# Mutations in a nanobody designed against a PemK/MazF family toxin

Target, a type II toxin-antitoxin system PemK/MazF family toxin from Neglectibacter timonensis: MIDVTIQTGDMYWCDLGAGGDSDKIRKMRPVIVVKCEQNSTLAHVVPLTGNPHKPRNLRHITIMGYGLHKPSTTLIEQVCLVEKASLNGRIGSIRGTEELEQILTCLAQYFSPDAA

Starting binder, a 121-residue nanobody (VHH): QVQLVESGGGSVQAGGSLRLSCAASGYISSITDMAWFRQAPGKGDERVAVISLSSGITNYADSVKGRFTISQDNAKNTVYLQMNSLKPEDTALYYCASFWELGDGGYLMNWGQGTQVTVSS

The two are predicted to dock like this:
Amino acid sequence: MIDVTIQTGDMYWCDLGAGGDSDKIRKMRPVIVVKCEQNSTLAHVVPLTGNPHKPRNLRHITIMGYGLHKPSTTLIEQVCLVEKASLNGRIGSIRGTEELEQILTCLAQYFSPDAA
Amino acid sequence: QVQLVESGGGSVQAGGSLRLSCAASGYISSITDMAWFRQAPGKGDERVAVISLSSGITNYADSVKGRFTISQDNAKNTVYLQMNSLKPEDTALYYCASFWELGDGGYLMNWGQGTQVTVSS
Repeated sequence: MIDVTIQTGDMYWCDLGAGGDSDKIRKMRPVIVVKCEQNSTLAHVVPLTGNPHKPRNLRHITIMGYGLHKPSTTLIEQVCLVEKASLNGRIGSIRGTEELEQILTCLAQYFSPDAA
Repeated sequence: QVQLVESGGGSVQAGGSLRLSCAASGYISSITDMAWFRQAPGKGDERVAVISLSSGITNYADSVKGRFTISQDNAKNTVYLQMNSLKPEDTALYYCASFWELGDGGYLMNWGQGTQVTVSS
């Protein structure tokens, strides 16, 4: 059996659980993996949205391509921890790209203490 | 509810072509996107191709770019996957998925049972 390796920059459909009365209907959200360690069942992910209804946020980076079928905006302030088992259906990867570097930089700045 | 039925799978020699079909029926007016996924033995699911039903914009996994084409026939509520220049590593269960985009950027996802594609060398 070949293990599926999840790496930083990989994008997946993230399974959020049942979406209705049927086991075949699932709530799903596209996410980017931003931190993932081999010895953990958990991964840190940033959700993606194609819907710009939320107020503008200068920390949001929009990416296109890499397997995405529409411009997709990273919601870095919504970074969260998920089970690796919830990462279903690989979309593609931004590993090794300037977009990933920008996302990681924005995450680091988001968690930095305020400077006076 | 949405029902998805895949067809067109089978066995083919490397270099050959197959065309998969996915017919959608039931409550289809909410579907915003459709995609093809594949599951090879011992591997995780891979989203192979996706199409926006309203705009027709498509995208593909790098592993199939240039060889596979997703298309739609709105009159028949059907999407197709044209698979050319098939390789043994394309061997997998191919299944169709439908997506209803939610207001928060998430999706409700439904999928069919799949159709087997086997590519021999």

The site spanned several target strands and adjoining loops. In the binder's CDR3, Tyr107 and Met109 paired backbone to backbone with target Met28 and Arg26, while framework Asp45 and Arg47 did so with target Arg90. Binder Phe37, Phe99 and Tyr107 gathered around target Trp13, and CDR1 and CDR2 met the target's Gly67 to Lys70 loop. Numbering is sequential along each chain and follows no antibody scheme.

All structures and binding effects described here were computed, and none was measured. Each variant was built on the running best, initially the starting binder.

## p.Phe99Tyr

Predicted binding for p.Phe99Tyr was weaker than for the running best. This CDR3 phenylalanine had rested against target Trp13, and the variant could not be placed reliably. The added hydroxyl may have been hard to accommodate among the aromatic rings.

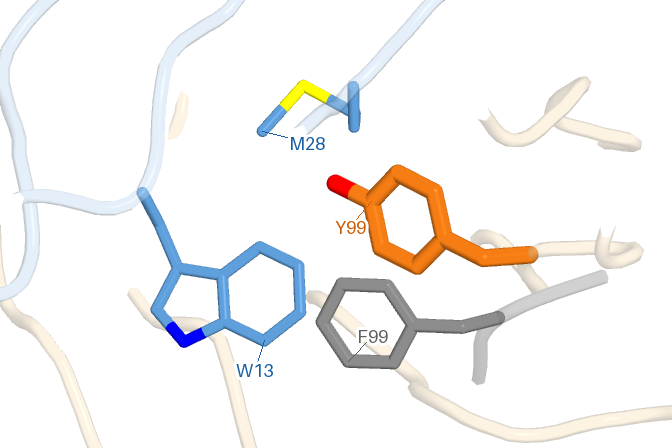
Close-up of p.Phe99Tyr with target Trp13 and Met28, showing the old side chain in gray, the new one in orange and target residues in blue. These views use one predicted model apiece and draw its polar contacts as dashes; the text counts only contacts that most of the models share.

## p.Gly106Ser

With p.Gly106Ser, predicted binding moved upward, and the variant became the running best. The CDR3 glycine had only grazed target Met28 and Arg29, whereas serine packed against Lys27 and Arg29. This packing, or a less flexible loop, probably outweighed the loss of the salt bridge between binder Asp104 and target Arg29.

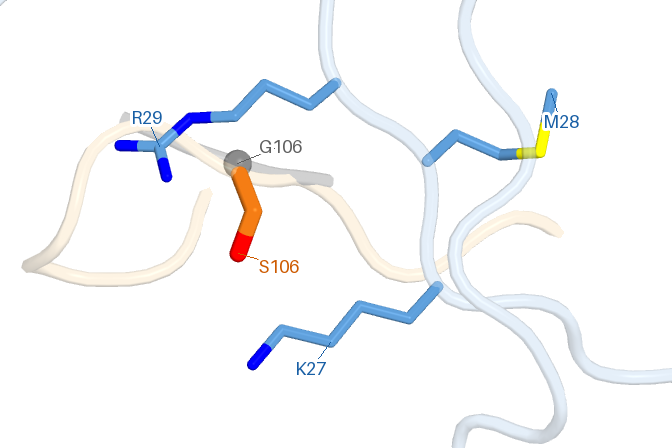
The p.Gly106Ser mutation with target Lys27, Met28 and Arg29.

## p.Ile57Lys

Carrying p.Ile57Lys, the binder was predicted to bind like the running best, which was retained. Isoleucine in CDR2 had lain against target His69, and lysine scarcely reached it, suggesting that this contact contributed little.

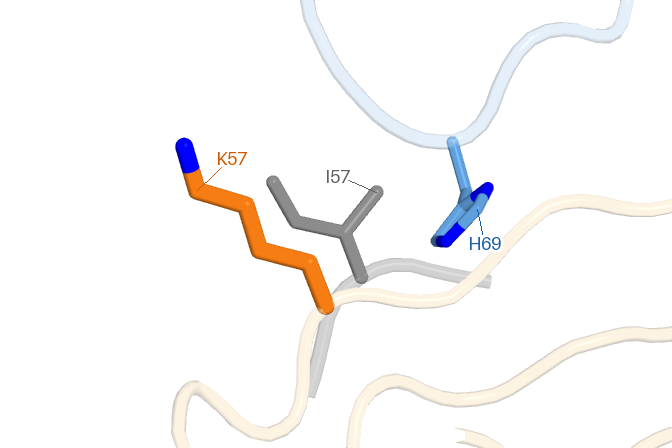
The p.Ile57Lys mutation with target His69.

## p.Leu102Phe

All told, the p.Leu102Phe variant was predicted to bind more weakly. The CDR3 leucine had made only glancing contact with target Lys27, and no dependable arrangement emerged with phenylalanine. The bulkier ring may have disturbed the loop, but the contacts did not establish a cause.

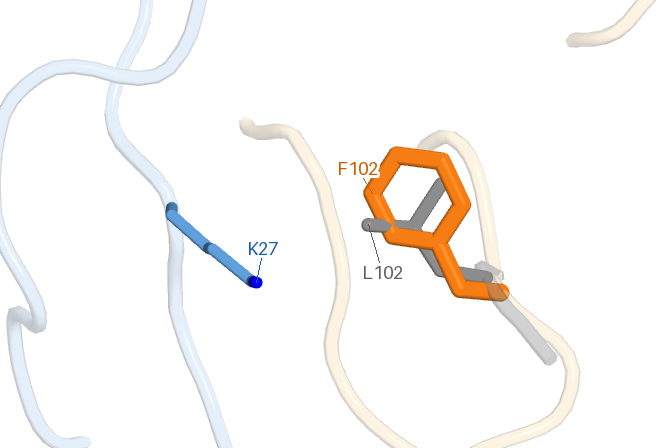
The p.Leu102Phe mutation with target Lys27.

## p.Asn59Gln

Modelled binding strength for p.Asn59Gln seemed level with the running best, and the mutation was not kept. Both amides at this CDR2 position packed against target Gly67 and Leu68 and hydrogen-bonded to the Leu68 backbone. The longer glutamine also reached target His69, without evident benefit.

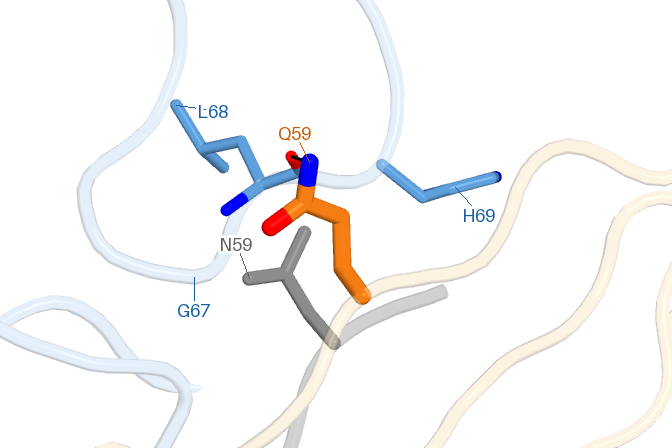
The p.Asn59Gln mutation with target Gly67, Leu68 and His69.

## p.Ser52Asp

With p.Ser52Asp, predicted binding moved in neither direction, and the running best stood. The CDR2 serine had brushed target His69. Aspartate formed a salt bridge with target Lys70, as did binder Asp33, while binder Leu108 lost its packing against target Ile25. The new charge pairs may have done little more than offset that loss and the cost of shedding water.

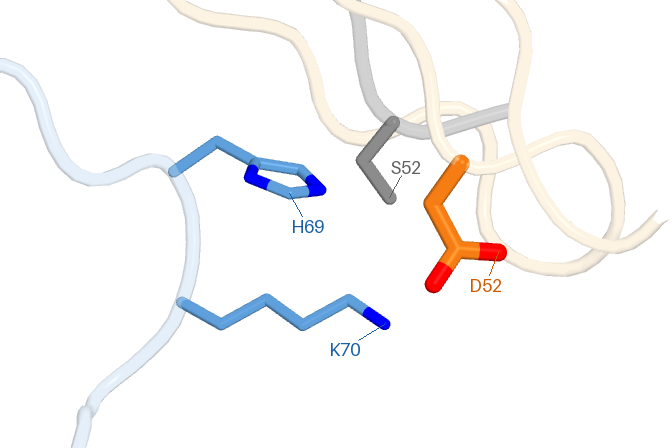
The p.Ser52Asp mutation with target His69 and Lys70.

## p.Ile51Leu + p.Phe99Thr

Carrying p.Ile51Leu + p.Phe99Thr, the binder was predicted to bind worse than the running best. Position 51 in CDR2 made no lasting target contact with either side chain. In CDR3, threonine gave up the packing of Phe99 against target Trp13, although binder Met109 gained contact with that ring. Lost aromatic packing was a plausible cause, but the two mutations were not separated.

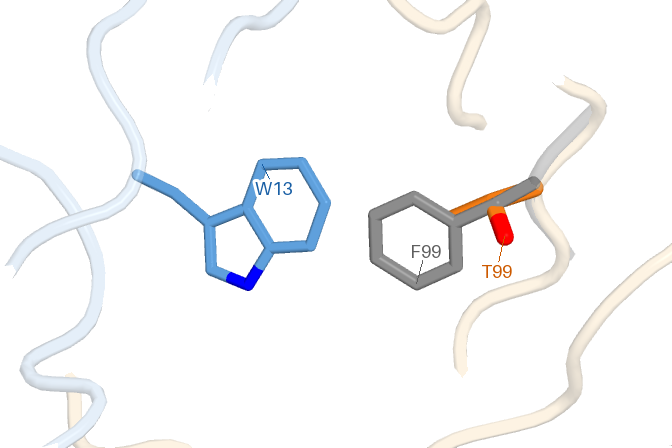
The p.Phe99Thr mutation with target Trp13.

## p.Asn110Thr

Overall, the p.Asn110Thr variant was expected to bind about the same and was set aside. This CDR3 position exchanged packing against target Ile25 for a hydrogen bond to the backbone of target Lys24, apparently an even trade.

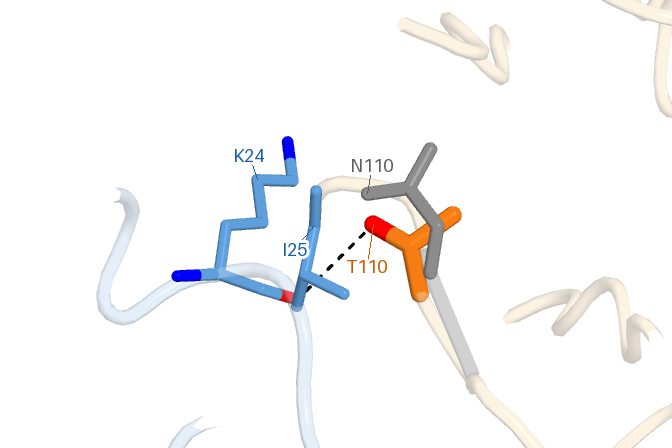
The p.Asn110Thr mutation with target Lys24 and Ile25.

## p.Tyr107Glu

Computed binding strength for p.Tyr107Glu was far lower than for the running best. The CDR3 tyrosine had packed against target Trp13 and Pro30, paired with the Met28 backbone and hydrogen-bonded to Lys70. With glutamate, the binder's placement was uncertain. A carboxylate was presumably a poor substitute for a broad ring against these largely nonpolar partners.

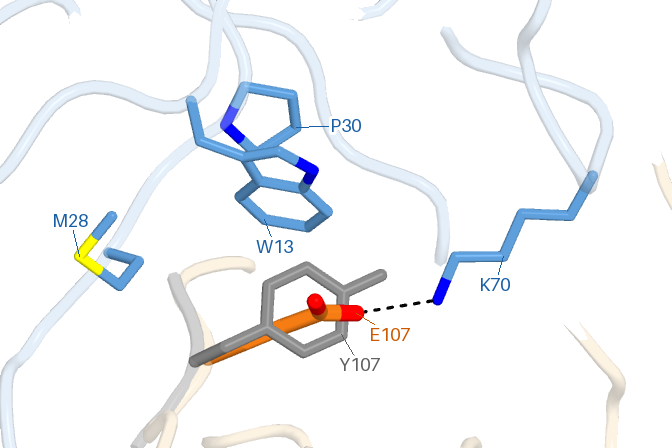
The p.Tyr107Glu mutation with target Trp13, Met28, Pro30 and Lys70.

## p.Ile57Glu

For p.Ile57Glu, predicted binding showed no clear shift, and isoleucine stayed. Glutamate reduced the CDR2 packing against target His69 to a marginal touch, as lysine had. Tolerance of both charges suggested a peripheral position open to solvent.

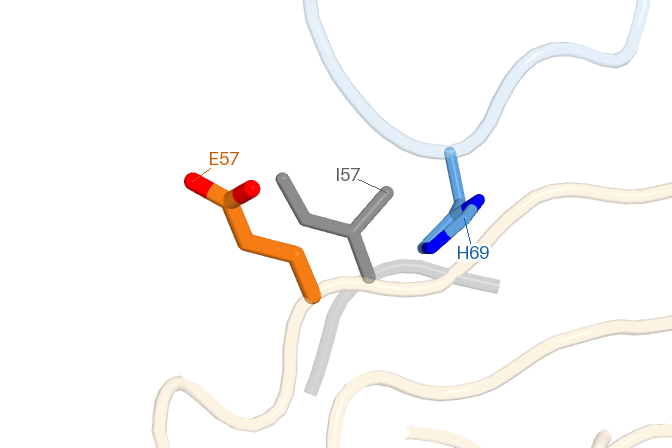
The p.Ile57Glu mutation with target His69.

## p.Asp33Tyr

Carrying p.Asp33Tyr, the binder was predicted to bind better and became the running best, with Ser106 retained. The CDR1 aspartate had both hydrogen-bonded to and packed against target His69, and tyrosine kept only the packing. Binder Tyr107 gained packing and a hydrogen bond with His69, binder Arg47 came against target Trp13, and binder Asn59 lost contact with target Gly67. The new ring may have helped neighbouring side chains settle around the histidine.

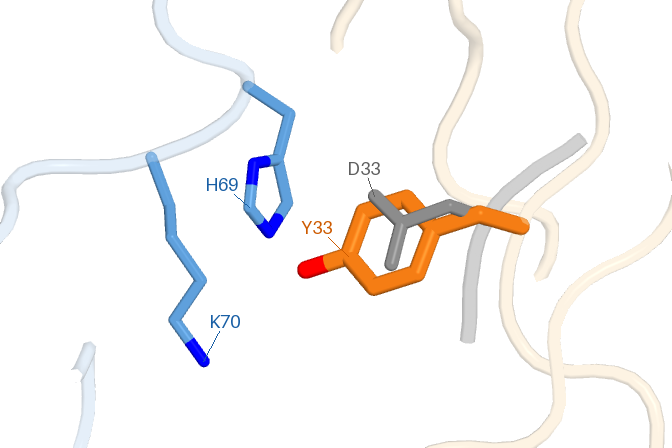
The p.Asp33Tyr mutation with target His69 and Lys70.

## p.Glu101Pro

All told, the p.Glu101Pro variant was predicted to bind much more weakly. The CDR3 glutamate had hydrogen-bonded to target Asn51 and formed a salt bridge with Lys70, whereas proline held no stable contact. Binder Tyr107 also lost its hold on target His69. New hydrogen bonds from binder Tyr33 to His69 and Lys70 did not compensate. Both the missing charge and proline's constrained backbone could have contributed.

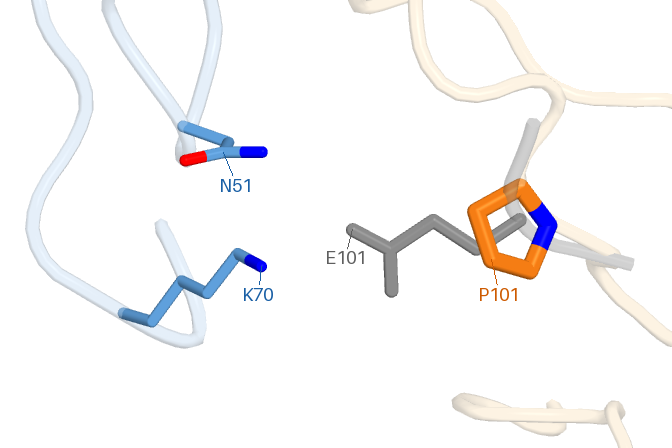
The p.Glu101Pro mutation with target Asn51 and Lys70.

## p.Gly105Ala + p.Tyr107Asn

Predicted binding strength for p.Gly105Ala + p.Tyr107Asn was far below that of the running best. In CDR3, Gly105 had skimmed target Arg29, Pro30, Leu48 and Thr49, while Tyr107 had engaged Trp13, Met28, Pro30 and His69. No trustworthy complex was obtained. Loss of the ring fitted the earlier glutamate result at position 107, but crowding by the alanine methyl could not be excluded.

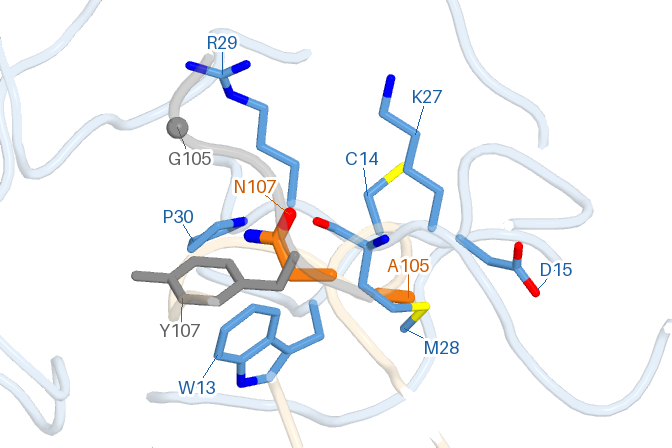
The p.Gly105Ala + p.Tyr107Asn variant laid onto the earlier design's pose, with target Trp13, Cys14, Asp15, Lys27, Met28, Arg29 and Pro30.

## p.Tyr107Met

With p.Tyr107Met, predicted binding moved sharply downward. The variant had no well-defined position on the target. Methionine, although hydrophobic, lacked the flat ring that had met target Trp13, Pro30 and His69, and had no hydroxyl to offer. Nonpolar character alone therefore appeared insufficient at this CDR3 position.

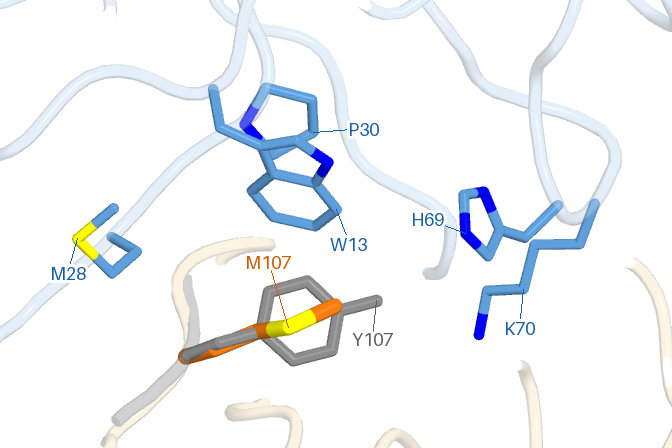
The p.Tyr107Met mutation with target Trp13, Met28, Pro30, His69 and Lys70.

## p.Glu101Leu

Carrying p.Glu101Leu, the binder was expected to bind far worse than the running best. Leucine could not supply the glutamate's polar side-chain interactions near target Asn51 and Lys70, and the binding geometry was left unresolved. Because leucine lacks proline's backbone constraint, the two results together pointed to the lost carboxylate.

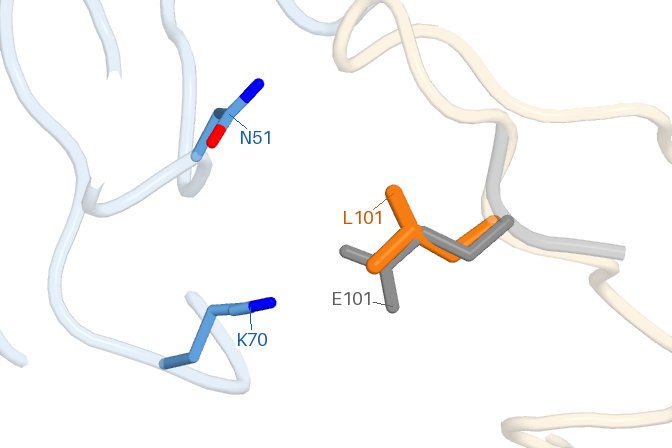
The p.Glu101Leu mutation with target Asn51 and Lys70.

## p.Tyr33Phe

On balance, the p.Tyr33Phe variant was predicted to bind more weakly. Phenylalanine kept the CDR1 contact with target His69 and added Trp13, while binder Arg47 lost its own packing against Trp13. Binder Asn59 and Trp111 gained contacts with target Gly67 and Lys24, respectively. The tyrosine hydroxyl thus seemed useful, though it had made no hydrogen bond to the target in the running best and the contacts left its role unclear.

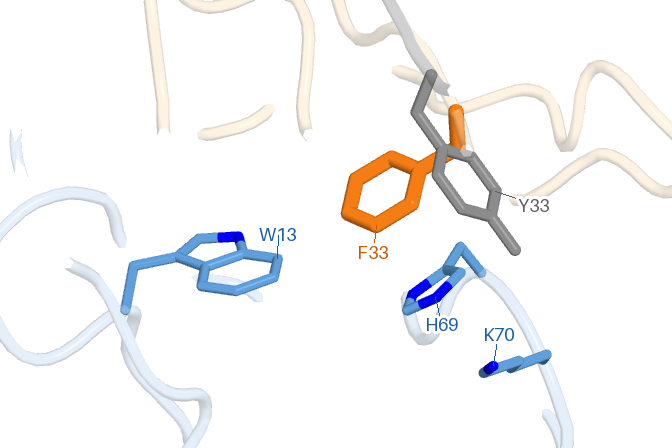
The p.Tyr33Phe mutation with target Trp13, His69 and Lys70.

## p.Leu108Trp

Modelled binding strength for p.Leu108Trp was about level with the running best, so leucine remained. Tryptophan preserved the CDR3 packing against target Gly19, Ile25 and Lys27 and added Arg26. There appeared to be room for a larger side chain, but little reward for it.

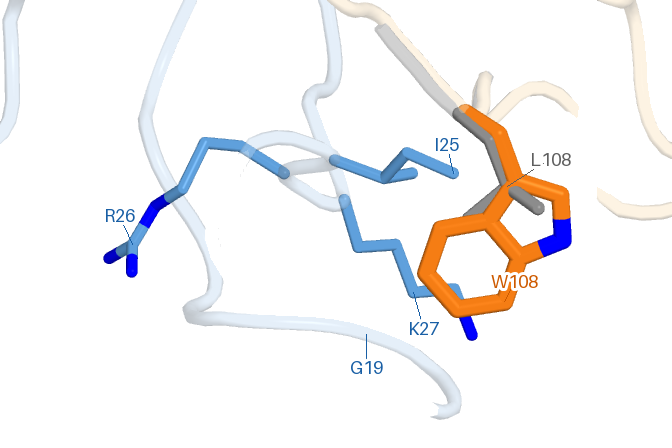
The p.Leu108Trp mutation with target Gly19, Ile25, Arg26 and Lys27.

## p.Ser52Asp + p.Met109Phe

With p.Ser52Asp + p.Met109Phe, predicted binding moved sharply upward, and both mutations entered the running best. Position 52 in CDR2 had no persistent target contact before or after. In CDR3, phenylalanine kept methionine's packing against target Trp13 and Met28 and its backbone pairing with Arg26. Binder Asn59, Phe99 and Leu102 gained packing against target Gly67, His69 and Lys27, respectively. Binder Leu108 left Lys27, and binder Asp104 lost its backbone hydrogen bond to target Arg29.

A rigid ring may have filled the space beside Trp13 better than a flexible thioether. However, p.Met109Phe was never tried alone, and p.Ser52Asp had been neutral before Tyr33 was introduced, so the gain could be assigned only to the pair.

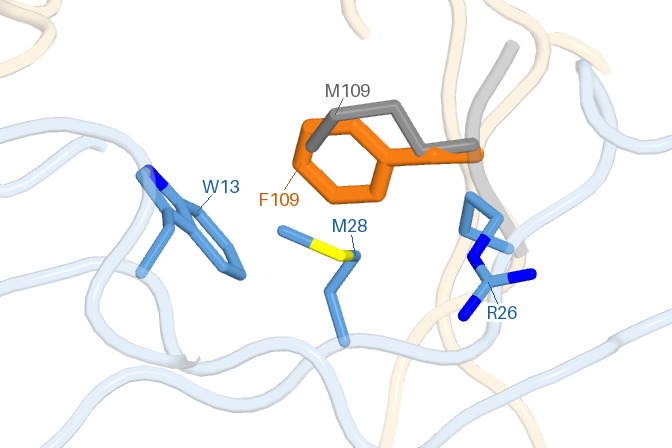
The p.Met109Phe mutation with target Trp13, Arg26 and Met28.

## p.Tyr33Gly

Carrying p.Tyr33Gly, the binder was predicted to bind far worse than the running best. Glycine removed the CDR1 packing against target His69. Binder Phe99, Leu102 and Trp111 also lost packing against target Trp13, Lys27 and Lys24, respectively, and contacts gained by binder Asp104, Leu108 and Asn110 did not make up for it. Removing the ring probably left a gap that unsettled the wider interface.

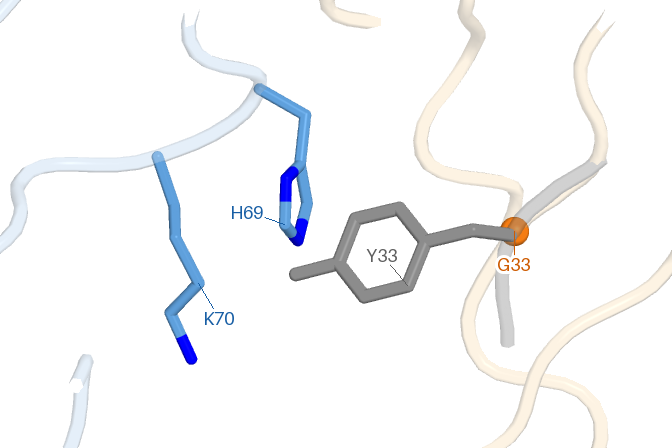
The p.Tyr33Gly mutation with target His69 and Lys70.

## Final design: p.Asp33Tyr + p.Ser52Asp + p.Gly106Ser + p.Met109Phe

Sequence of the best design overall: QVQLVESGGGSVQAGGSLRLSCAASGYISSITYMAWFRQAPGKGDERVAVIDLSSGITNYADSVKGRFTISQDNAKNTVYLQMNSLKPEDTALYYCASFWELGDGSYLFNWGQGTQVTVSS

This design was predicted to bind far better than the starting binder, and its interface was modelled with confidence. It retained the original backbone pairings and added others, from framework Gly42 and Trp111 to target Asp3 and Lys24. Binder Asp104 now formed a salt bridge with target Lys27, while neither Asp52 nor Ser106 was among the binder's steady contacts.

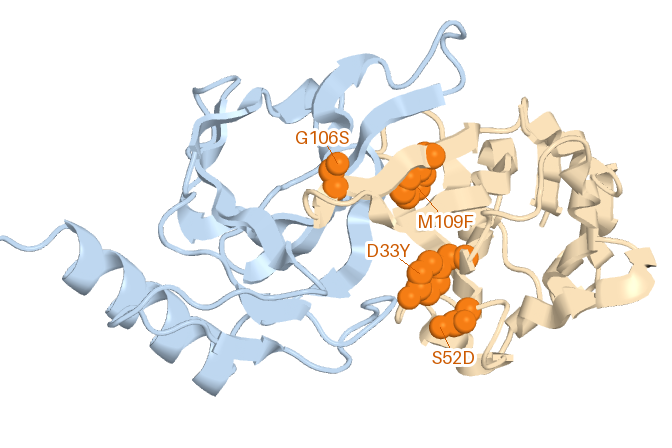
The whole final complex, with the target in pale blue, the binder in pale orange and side chains that differ from the start as orange spheres.

## What the predictions favored

The predictions favored an aromatic binder surface around target Trp13 and His69, flanked by backbone pairing with the target's strands. Binder Tyr107 appeared central, since every variant replacing it fared far worse. Position 33 did best with tyrosine, ahead of aspartate, phenylalanine and glycine, and position 99 preferred phenylalanine. Phenylalanine at 109 was favored in combination with Asp52, and serine was preferred to glycine at 106. Among the charged positions tested, the clearest preference was for glutamate at 101, facing target Lys70.

Binder positions 57, 59, 108 and 110 tolerated the substitutions tried, and an extra contact there brought no predicted gain. The predictions argued against removing the rings at 33 and 107, replacing the carboxylate at 101 with a nonpolar group, adding a hydroxyl to Phe99 or enlarging Leu102 to phenylalanine.